Nanobody substitutions against an Alistipes thioesterase family protein

A lysine stands out at this site on an Alistipes thioesterase family protein, placing a positive charge among strands rich in valine and threonine, just before a glycine-asparagine-lysine loop. All structures and binding outcomes described here were computed, not measured.

Target sequence: MARKTEIPIQKRFSDVDSFHHVNNVSQQMYFDVGKVDYYRRVLGEDVLFDRLRIITVATSTSYLGQIRLEDEIAVTTVASKVGNKSVTLAQQLIHTAADGSRRVCSESTSVMVAFDFAAQQAVPVPDAWRKRMLGDGTDSSHSR

Starting nanobody, numbered sequentially along its chain: EVQLVESGGGLVQAGGSLRLSCVASGIGANLDLMAWYRQPPGNERDWVATIVDDITMYADSVKGRFTVSRDNAKNTLYLQMNSLEPEDTATYYCWDIDEDIWGQGTLVTVSS

Predicted starting complex, target first:
Amino acid sequence: MARKTEIPIQKRFSDVDSFHHVNNVSQQMYFDVGKVDYYRRVLGEDVLFDRLRIITVATSTSYLGQIRLEDEIAVTTVASKVGNKSVTLAQQLIHTAADGSRRVCSESTSVMVAFDFAAQQAVPVPDAWRKRMLGDGTDSSHSR
Amino acid sequence: EVQLVESGGGLVQAGGSLRLSCVASGIGANLDLMAWYRQPPGNERDWVATIVDDITMYADSVKGRFTVSRDNAKNTLYLQMNSLEPEDTATYYCWDIDEDIWGQGTLVTVSS
Repeated sequence: MARKTEIPIQKRFSDVDSFHHVNNVSQQMYFDVGKVDYYRRVLGEDVLFDRLRIITVATSTSYLGQIRLEDEIAVTTVASKVGNKSVTLAQQLIHTAADGSRRVCSESTSVMVAFDFAAQQAVPVPDAWRKRMLGDGTDSSHSR
Repeated sequence: EVQLVESGGGLVQAGGSLRLSCVASGIGANLDLMAWYRQPPGNERDWVATIVDDITMYADSVKGRFTVSRDNAKNTLYLQMNSLEPEDTATYYCWDIDEDIWGQGTLVTVSS
């Protein structure tokens, strides 16, 4: 079962427009927060500073509902596909209401490439990354 | 060992249409994760469209005019280009994202 992360988003007053709705630029930043959190928790903290990284090459986002400053929101991130040198991340921006009900406000799909910055080229997704992202949850697979 | 060959480029008048083809071959070739890029004369390569499984993505400059599709039986990726404008003049490349392999390109020239 693919590992899914969720991170709460702290909004700032400047994230909203004059009608008090979160603008699309701020929502893209929230998805980026979700990606960084996913990389750190799923791939390991050192991936943020290593030469071998994962970079975005294409993104598509659908804005499905308005978000107000007071809304409690979080970003979920999961690898929907792990190829030879690529990873597709599916993300949702979710509003959780006071009664605990949840609503998807925005969805984003990002195509990522495993990239070696020293060699300046795409490389195969490391086996360890693949196992952590996909979970291998049916049997005794090990992280690391 | 994956190879990509683009075709279908040529000279077309503004307002016209072209369909580009990209045929994938070789061990490991598939069309699951593909993109189209274009390089206008004297400029960098610009993203045009990406297809990942059943999701298609387009640059703002081509939305509504260009459509990416594929025929897995023929291992062929297509780019249907409608309502062409002189700004669409470029060499068009397909990219196998997962294998990081590019085709050699096909030239599209849109005259006014």

In the starting design, the binder's Asp32 (CDR1) and Asp53 (CDR2) formed salt bridges with that lysine, target Lys81. Other CDR2 residues lay across the strands, while CDR3 reached the target's Gly83–Ser86 segment. Every substitution below is in the binder.

Round 1. With T50V/I55K/D100Y, computed binding went up. In CDR3, Asp100 had touched only target Ala122, whereas Tyr100 also covered Val113, a plausible gain from laying a ring on nonpolar side chains. In CDR2, Val50 kept the threonine's contact with target Ala58, and Lys55 lost the isoleucine's contact with Thr109. No substitution could be credited alone, and all were carried forward as the current lead.

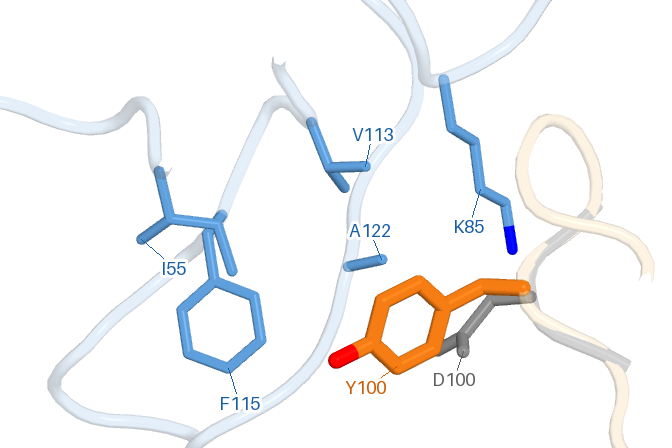
D100Y near target Val113 and Ala122, with the old side chain gray, the new one orange and target residues blue. These views use one predicted model apiece and draw its polar contacts as dashes; a bond that most other predictions lack is treated as absent in the text.

Round 2. N30D/T56K left computed binding about the same. Neither position 30 in CDR1 nor position 56 in CDR2 touched the target steadily before or after, which probably explains why the added charges mattered little. The current lead stayed.

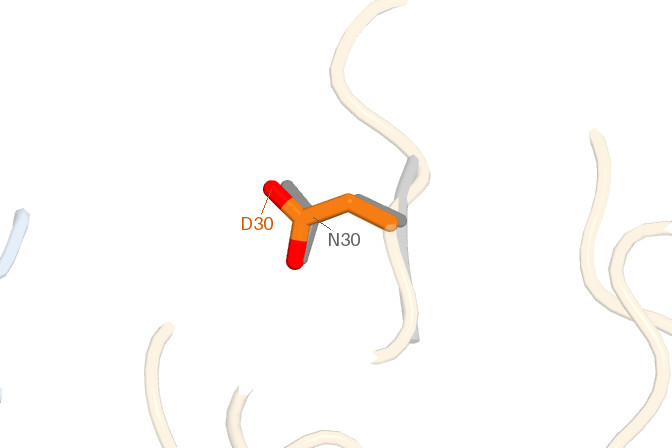
N30D, with no target residue close enough to be drawn.

Round 3. M57R/D98N/Y100F made no appreciable difference to predicted binding. The pose, however, was different. In CDR2, Arg57 lay against target Val111, where the methionine had touched Ser60. In CDR3, Asp98 had hydrogen-bonded to the backbone of target Asn84, Lys85 and Ser86, while Asn98 bonded to Lys85 and the Ala122 backbone. Phe100 moved to target Ile55 and Phe115. This alternative arrangement was not adopted.

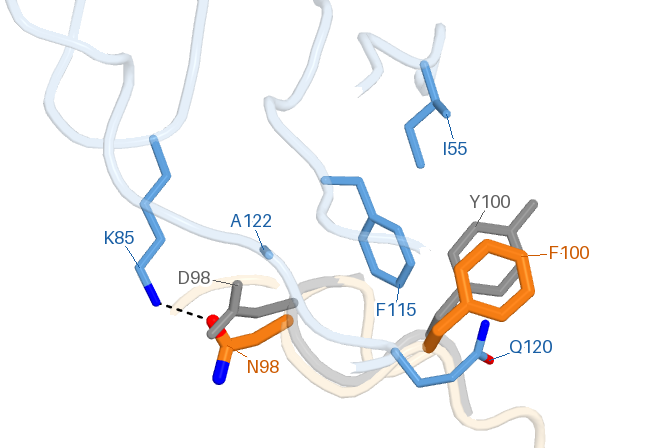
D98N/Y100F near target Ile55, Lys85, Phe115 and Ala122, with the old binder laid onto the new pose.

Round 4. D98E/Y100W was predicted to destabilize the complex greatly. Glu98 merely rested against target Lys85, without the aspartate's hydrogen bonds, and Trp100 left target Val113 and Ala122 for Ile55 and Phe115 as the pose shifted. Glutamate preserves the charge but may be too long for the loop, though the bulkier ring could also have contributed.

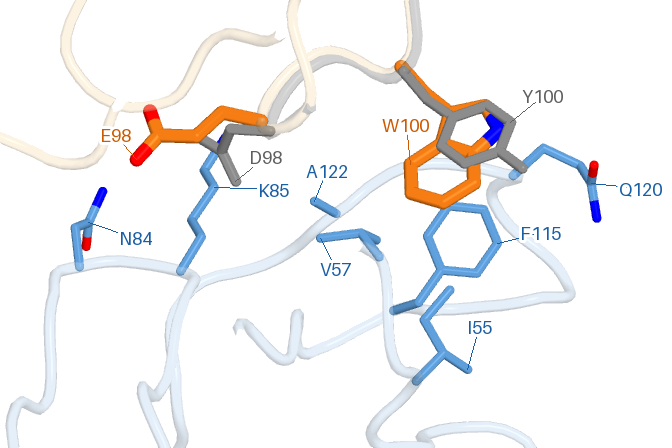
D98E/Y100W near target Ile55, Lys85 and Phe115, with the old binder laid onto the new pose.

Round 5. L33V/I97V raised computed binding. In CDR1, Leu33 had leaned on target Val111, while Val33 met Lys81. Position 97 in CDR3 only grazed the target with either residue. Elsewhere, the binder's Trp47, Asp53 and Lys55 gained packing against target Ala58, Lys81 and Thr109, respectively, although Val52 left target Val111. Smaller side chains may have let the surfaces settle together. This design became the current lead and remained so through the rounds that followed it.

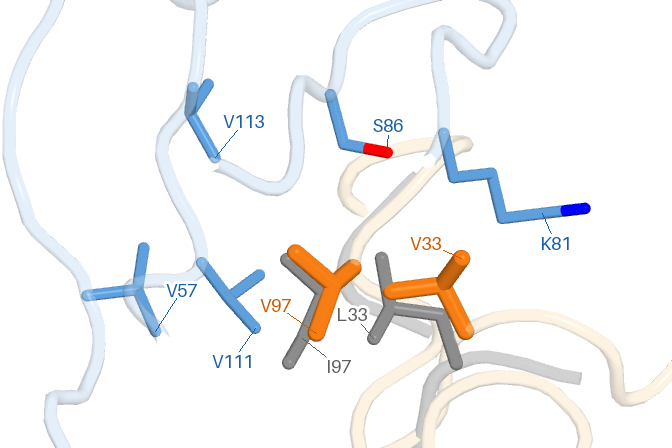
L33V/I97V among target Val57, Lys81, Ser86, Val111 and Val113.

Round 6. Computed binding fell sharply with D53L/D98V. The variant had no reliable placement, so its contacts could not be read. Asp53 had paired with target Lys81, and Asp98 had hydrogen-bonded to the loop. Hydrocarbon side chains can do neither, a likely reason for the loss.

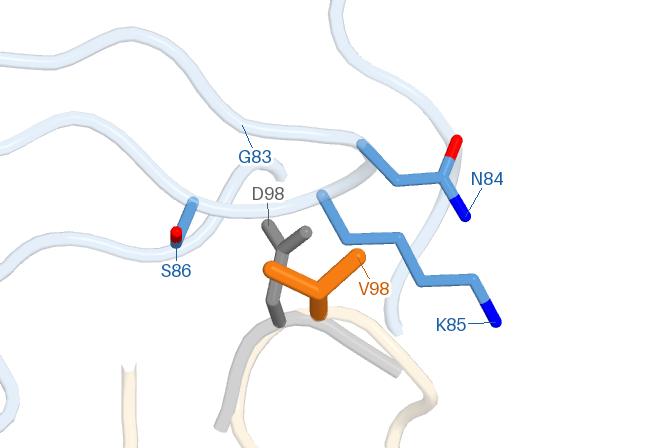
D98V beside target Gly83 to Ser86, with the variant laid onto the earlier pose.

Round 7. V33I/V97I/D98W was predicted to destabilize the complex severely. No dependable pose emerged. The isoleucines added bulk where the valines had met target Lys81 and brushed Val111 and Val113. Tryptophan seemed the likelier problem, since its large ring cannot accept hydrogen bonds from the loop backbone as aspartate did.

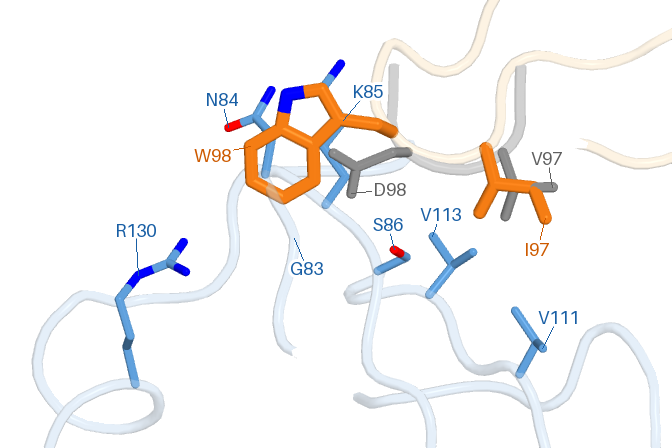
D98W/V97I near target Gly83 to Ser86, Val111 and Val113, with the variant laid onto the earlier pose.

Round 8. V33I/D98G sent computed binding far down. Gly98, with no side chain to hold the loop, made a backbone hydrogen bond to target Ala122 instead. The pose shifted, Ile33 moved from target Lys81 to Lys85 and Val113, and the binder's Asp53 lost its salt bridge. The loop contacts may therefore have helped position the whole nanobody.

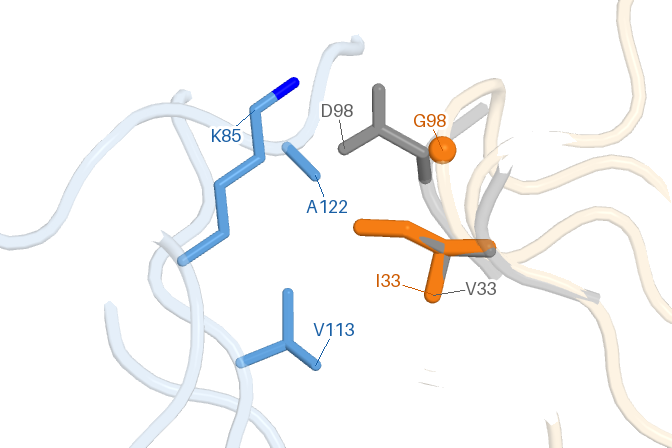
D98G/V33I near target Lys85, Val113 and Ala122, with the old binder laid onto the new pose.

Round 9. For D32L/Y100G, predicted binding dropped steeply. Asp32 had packed against target Lys81, which Leu32 hardly reached. Gly100 gave up the tyrosine's cover of target Val113 and Ala122, and the binder's Glu99 lost its hydrogen bond to target Asn84. Removing either the ring or the negative charge near the lysine could have been responsible.

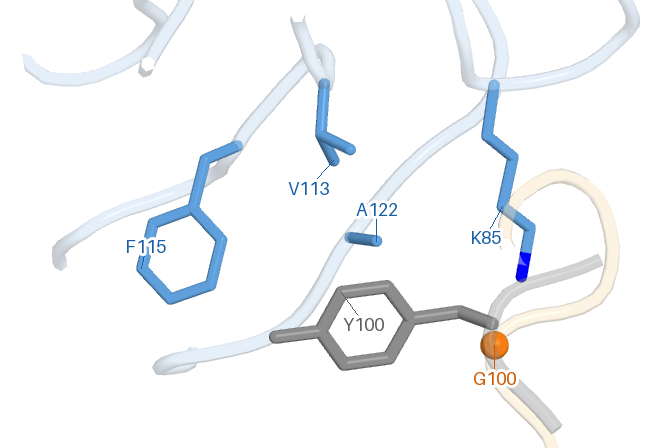
Y100G near target Lys85, Val113, Phe115 and Ala122.

Round 10. V50M/V52K caused a large fall in computed binding. In CDR2, Val50 had lightly touched target Ala58 and Val111, and Val52 had sat against Lys81 and Thr88. The variant's placement was uncertain, but longer side chains may have crowded the strands, and Lys52 would bring a like charge close to target Lys81.

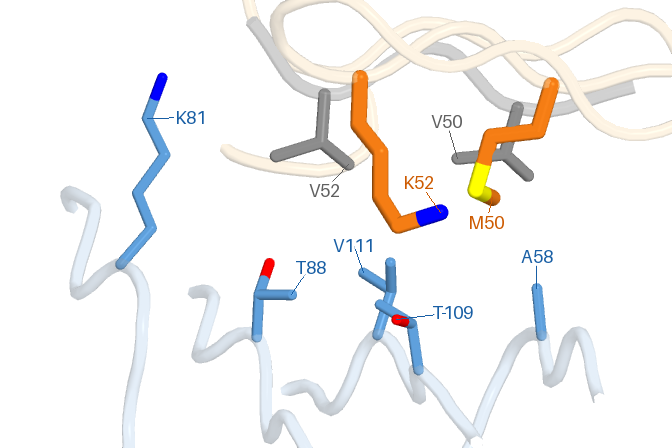
V52K/V50M near target Ala58, Lys81, Thr88, Thr109 and Val111.

Round 11. The CDR3 substitutions W95Y/D98Q/E99H were predicted to destabilize the complex strongly. Trp95 had rested on target Val57, while Asp98 and Glu99 had both hydrogen-bonded to Asn84. With no trustworthy pose, the effect of shrinking the ring could not be separated from that of replacing the acids at the loop.

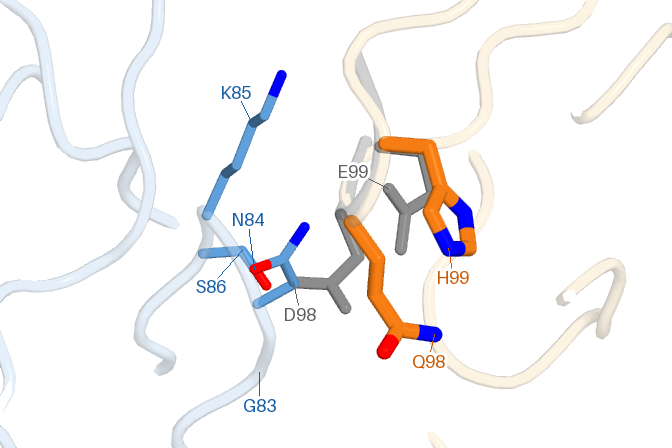
D98Q/E99H beside target Gly83 to Ser86, with the variant laid onto the earlier pose.

Round 12. V52M/D98Q also lowered computed binding greatly. Again the binder could not be placed with confidence. Methionine lengthened the side chain facing target Lys81 and Thr88. Glutamine can form hydrogen bonds but, like glutamate, may reach too far to reproduce those of Asp98.

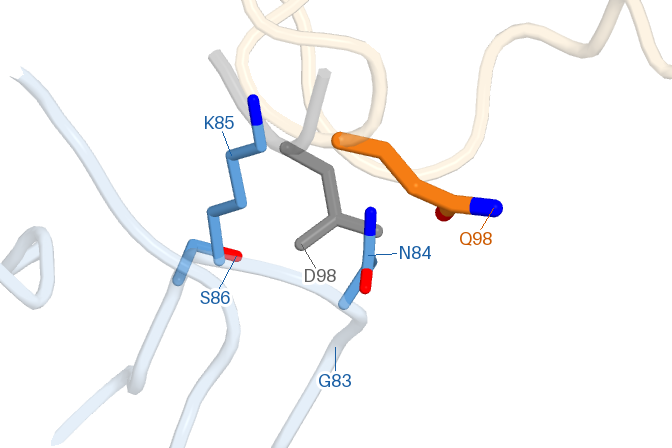
D98Q beside target Gly83 to Ser86, with the variant laid onto the earlier pose.

Round 13. Computed binding went down with V33S/V52M/V97L. In a shifted pose, Ser33 and Met52 both left target Lys81. The serine grazed target Val111, the methionine spread across Ala58, Thr59, Ser60 and Val111, and Leu97 reached Val57. The new packing apparently did not repay what was lost around the lysine. Met52 with Asp98 retained fared less badly than in round 12, hinting that the glutamine had been costly.

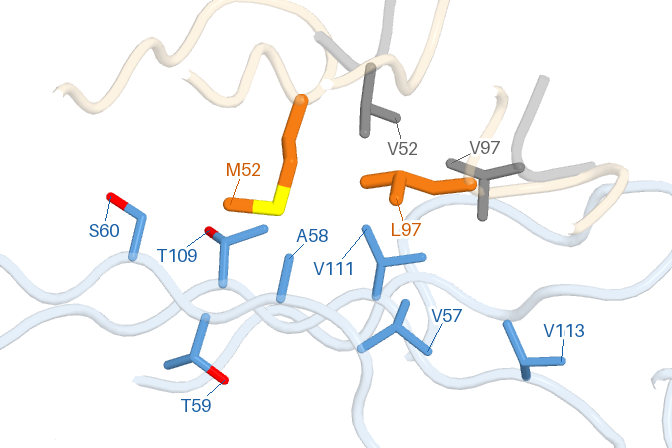
V52M/V97L near target Val57 to Ser60 and Val111.

Round 14. K55Q/Y100N was predicted to destabilize the complex considerably. Gln55 traded packing on target Thr109 for a hydrogen bond to Thr88. Asn100 left target Val113 and Ala122, touching Phe115 and bonding to Gln120. The pose shifted and the binder's Asp53 lost its salt bridge, so the new hydrogen bonds seemed a poor exchange.

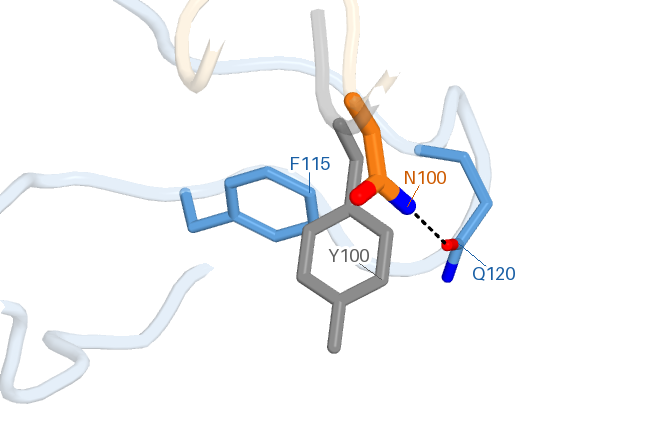
Y100N near target Phe115 and Gln120, with the old binder laid onto the new pose.

Round 15. D53N/D98N reduced computed binding. Asn98 kept the aspartate's loop contacts, and Asn53 still packed against target Lys81 but without a salt bridge. Because shape was preserved, lost charge was the likely cause. The missing salt bridge and the neutral outcome with Asn98 in round 3 pointed toward position 53, though neither substitution was tested alone.

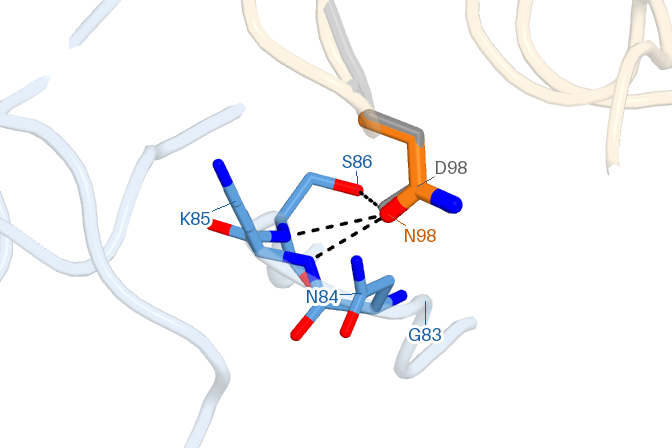
D98N beside target Gly83, Asn84, Lys85 and Ser86.

The best design came from round 5 and carried L33V/T50V/I55K/I97V/D100Y. Its predicted binding was far stronger than the starting design's, and its interface was modelled with confidence.

Final sequence: EVQLVESGGGLVQAGGSLRLSCVASGIGANLDVMAWYRQPPGNERDWVAVIVDDKTMYADSVKGRFTVSRDNAKNTLYLQMNSLEPEDTATYYCWDVDEYIWGQGTLVTVSS

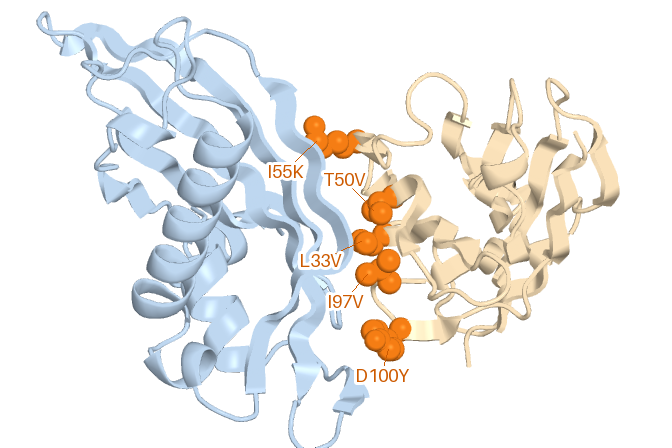
The final complex, with the target pale blue, the binder pale orange and side chains that differ from the start as orange spheres.

The predictions favored a short hydrogen-bond acceptor at binder position 98, preferably aspartate, facing the backbone of target Asn84 to Ser86, with Glu99 alongside. Around target Lys81, they favored a negative charge at binder position 53, supported by Asp32 and compact valines at 33 and 52. An aromatic residue at binder position 100, tyrosine in the best design, suited target Val113 and Ala122. Binder Tyr37, Trp47, Met57 and Trp95 covered the target's Val57–Ser60 strand, although their individual importance was not established.

On the evidence of combined substitutions, the changes to avoid were longer, nonpolar or absent side chains at binder position 98, small residues at 100, long or positive ones at 52, and loss of the acid facing target Lys81.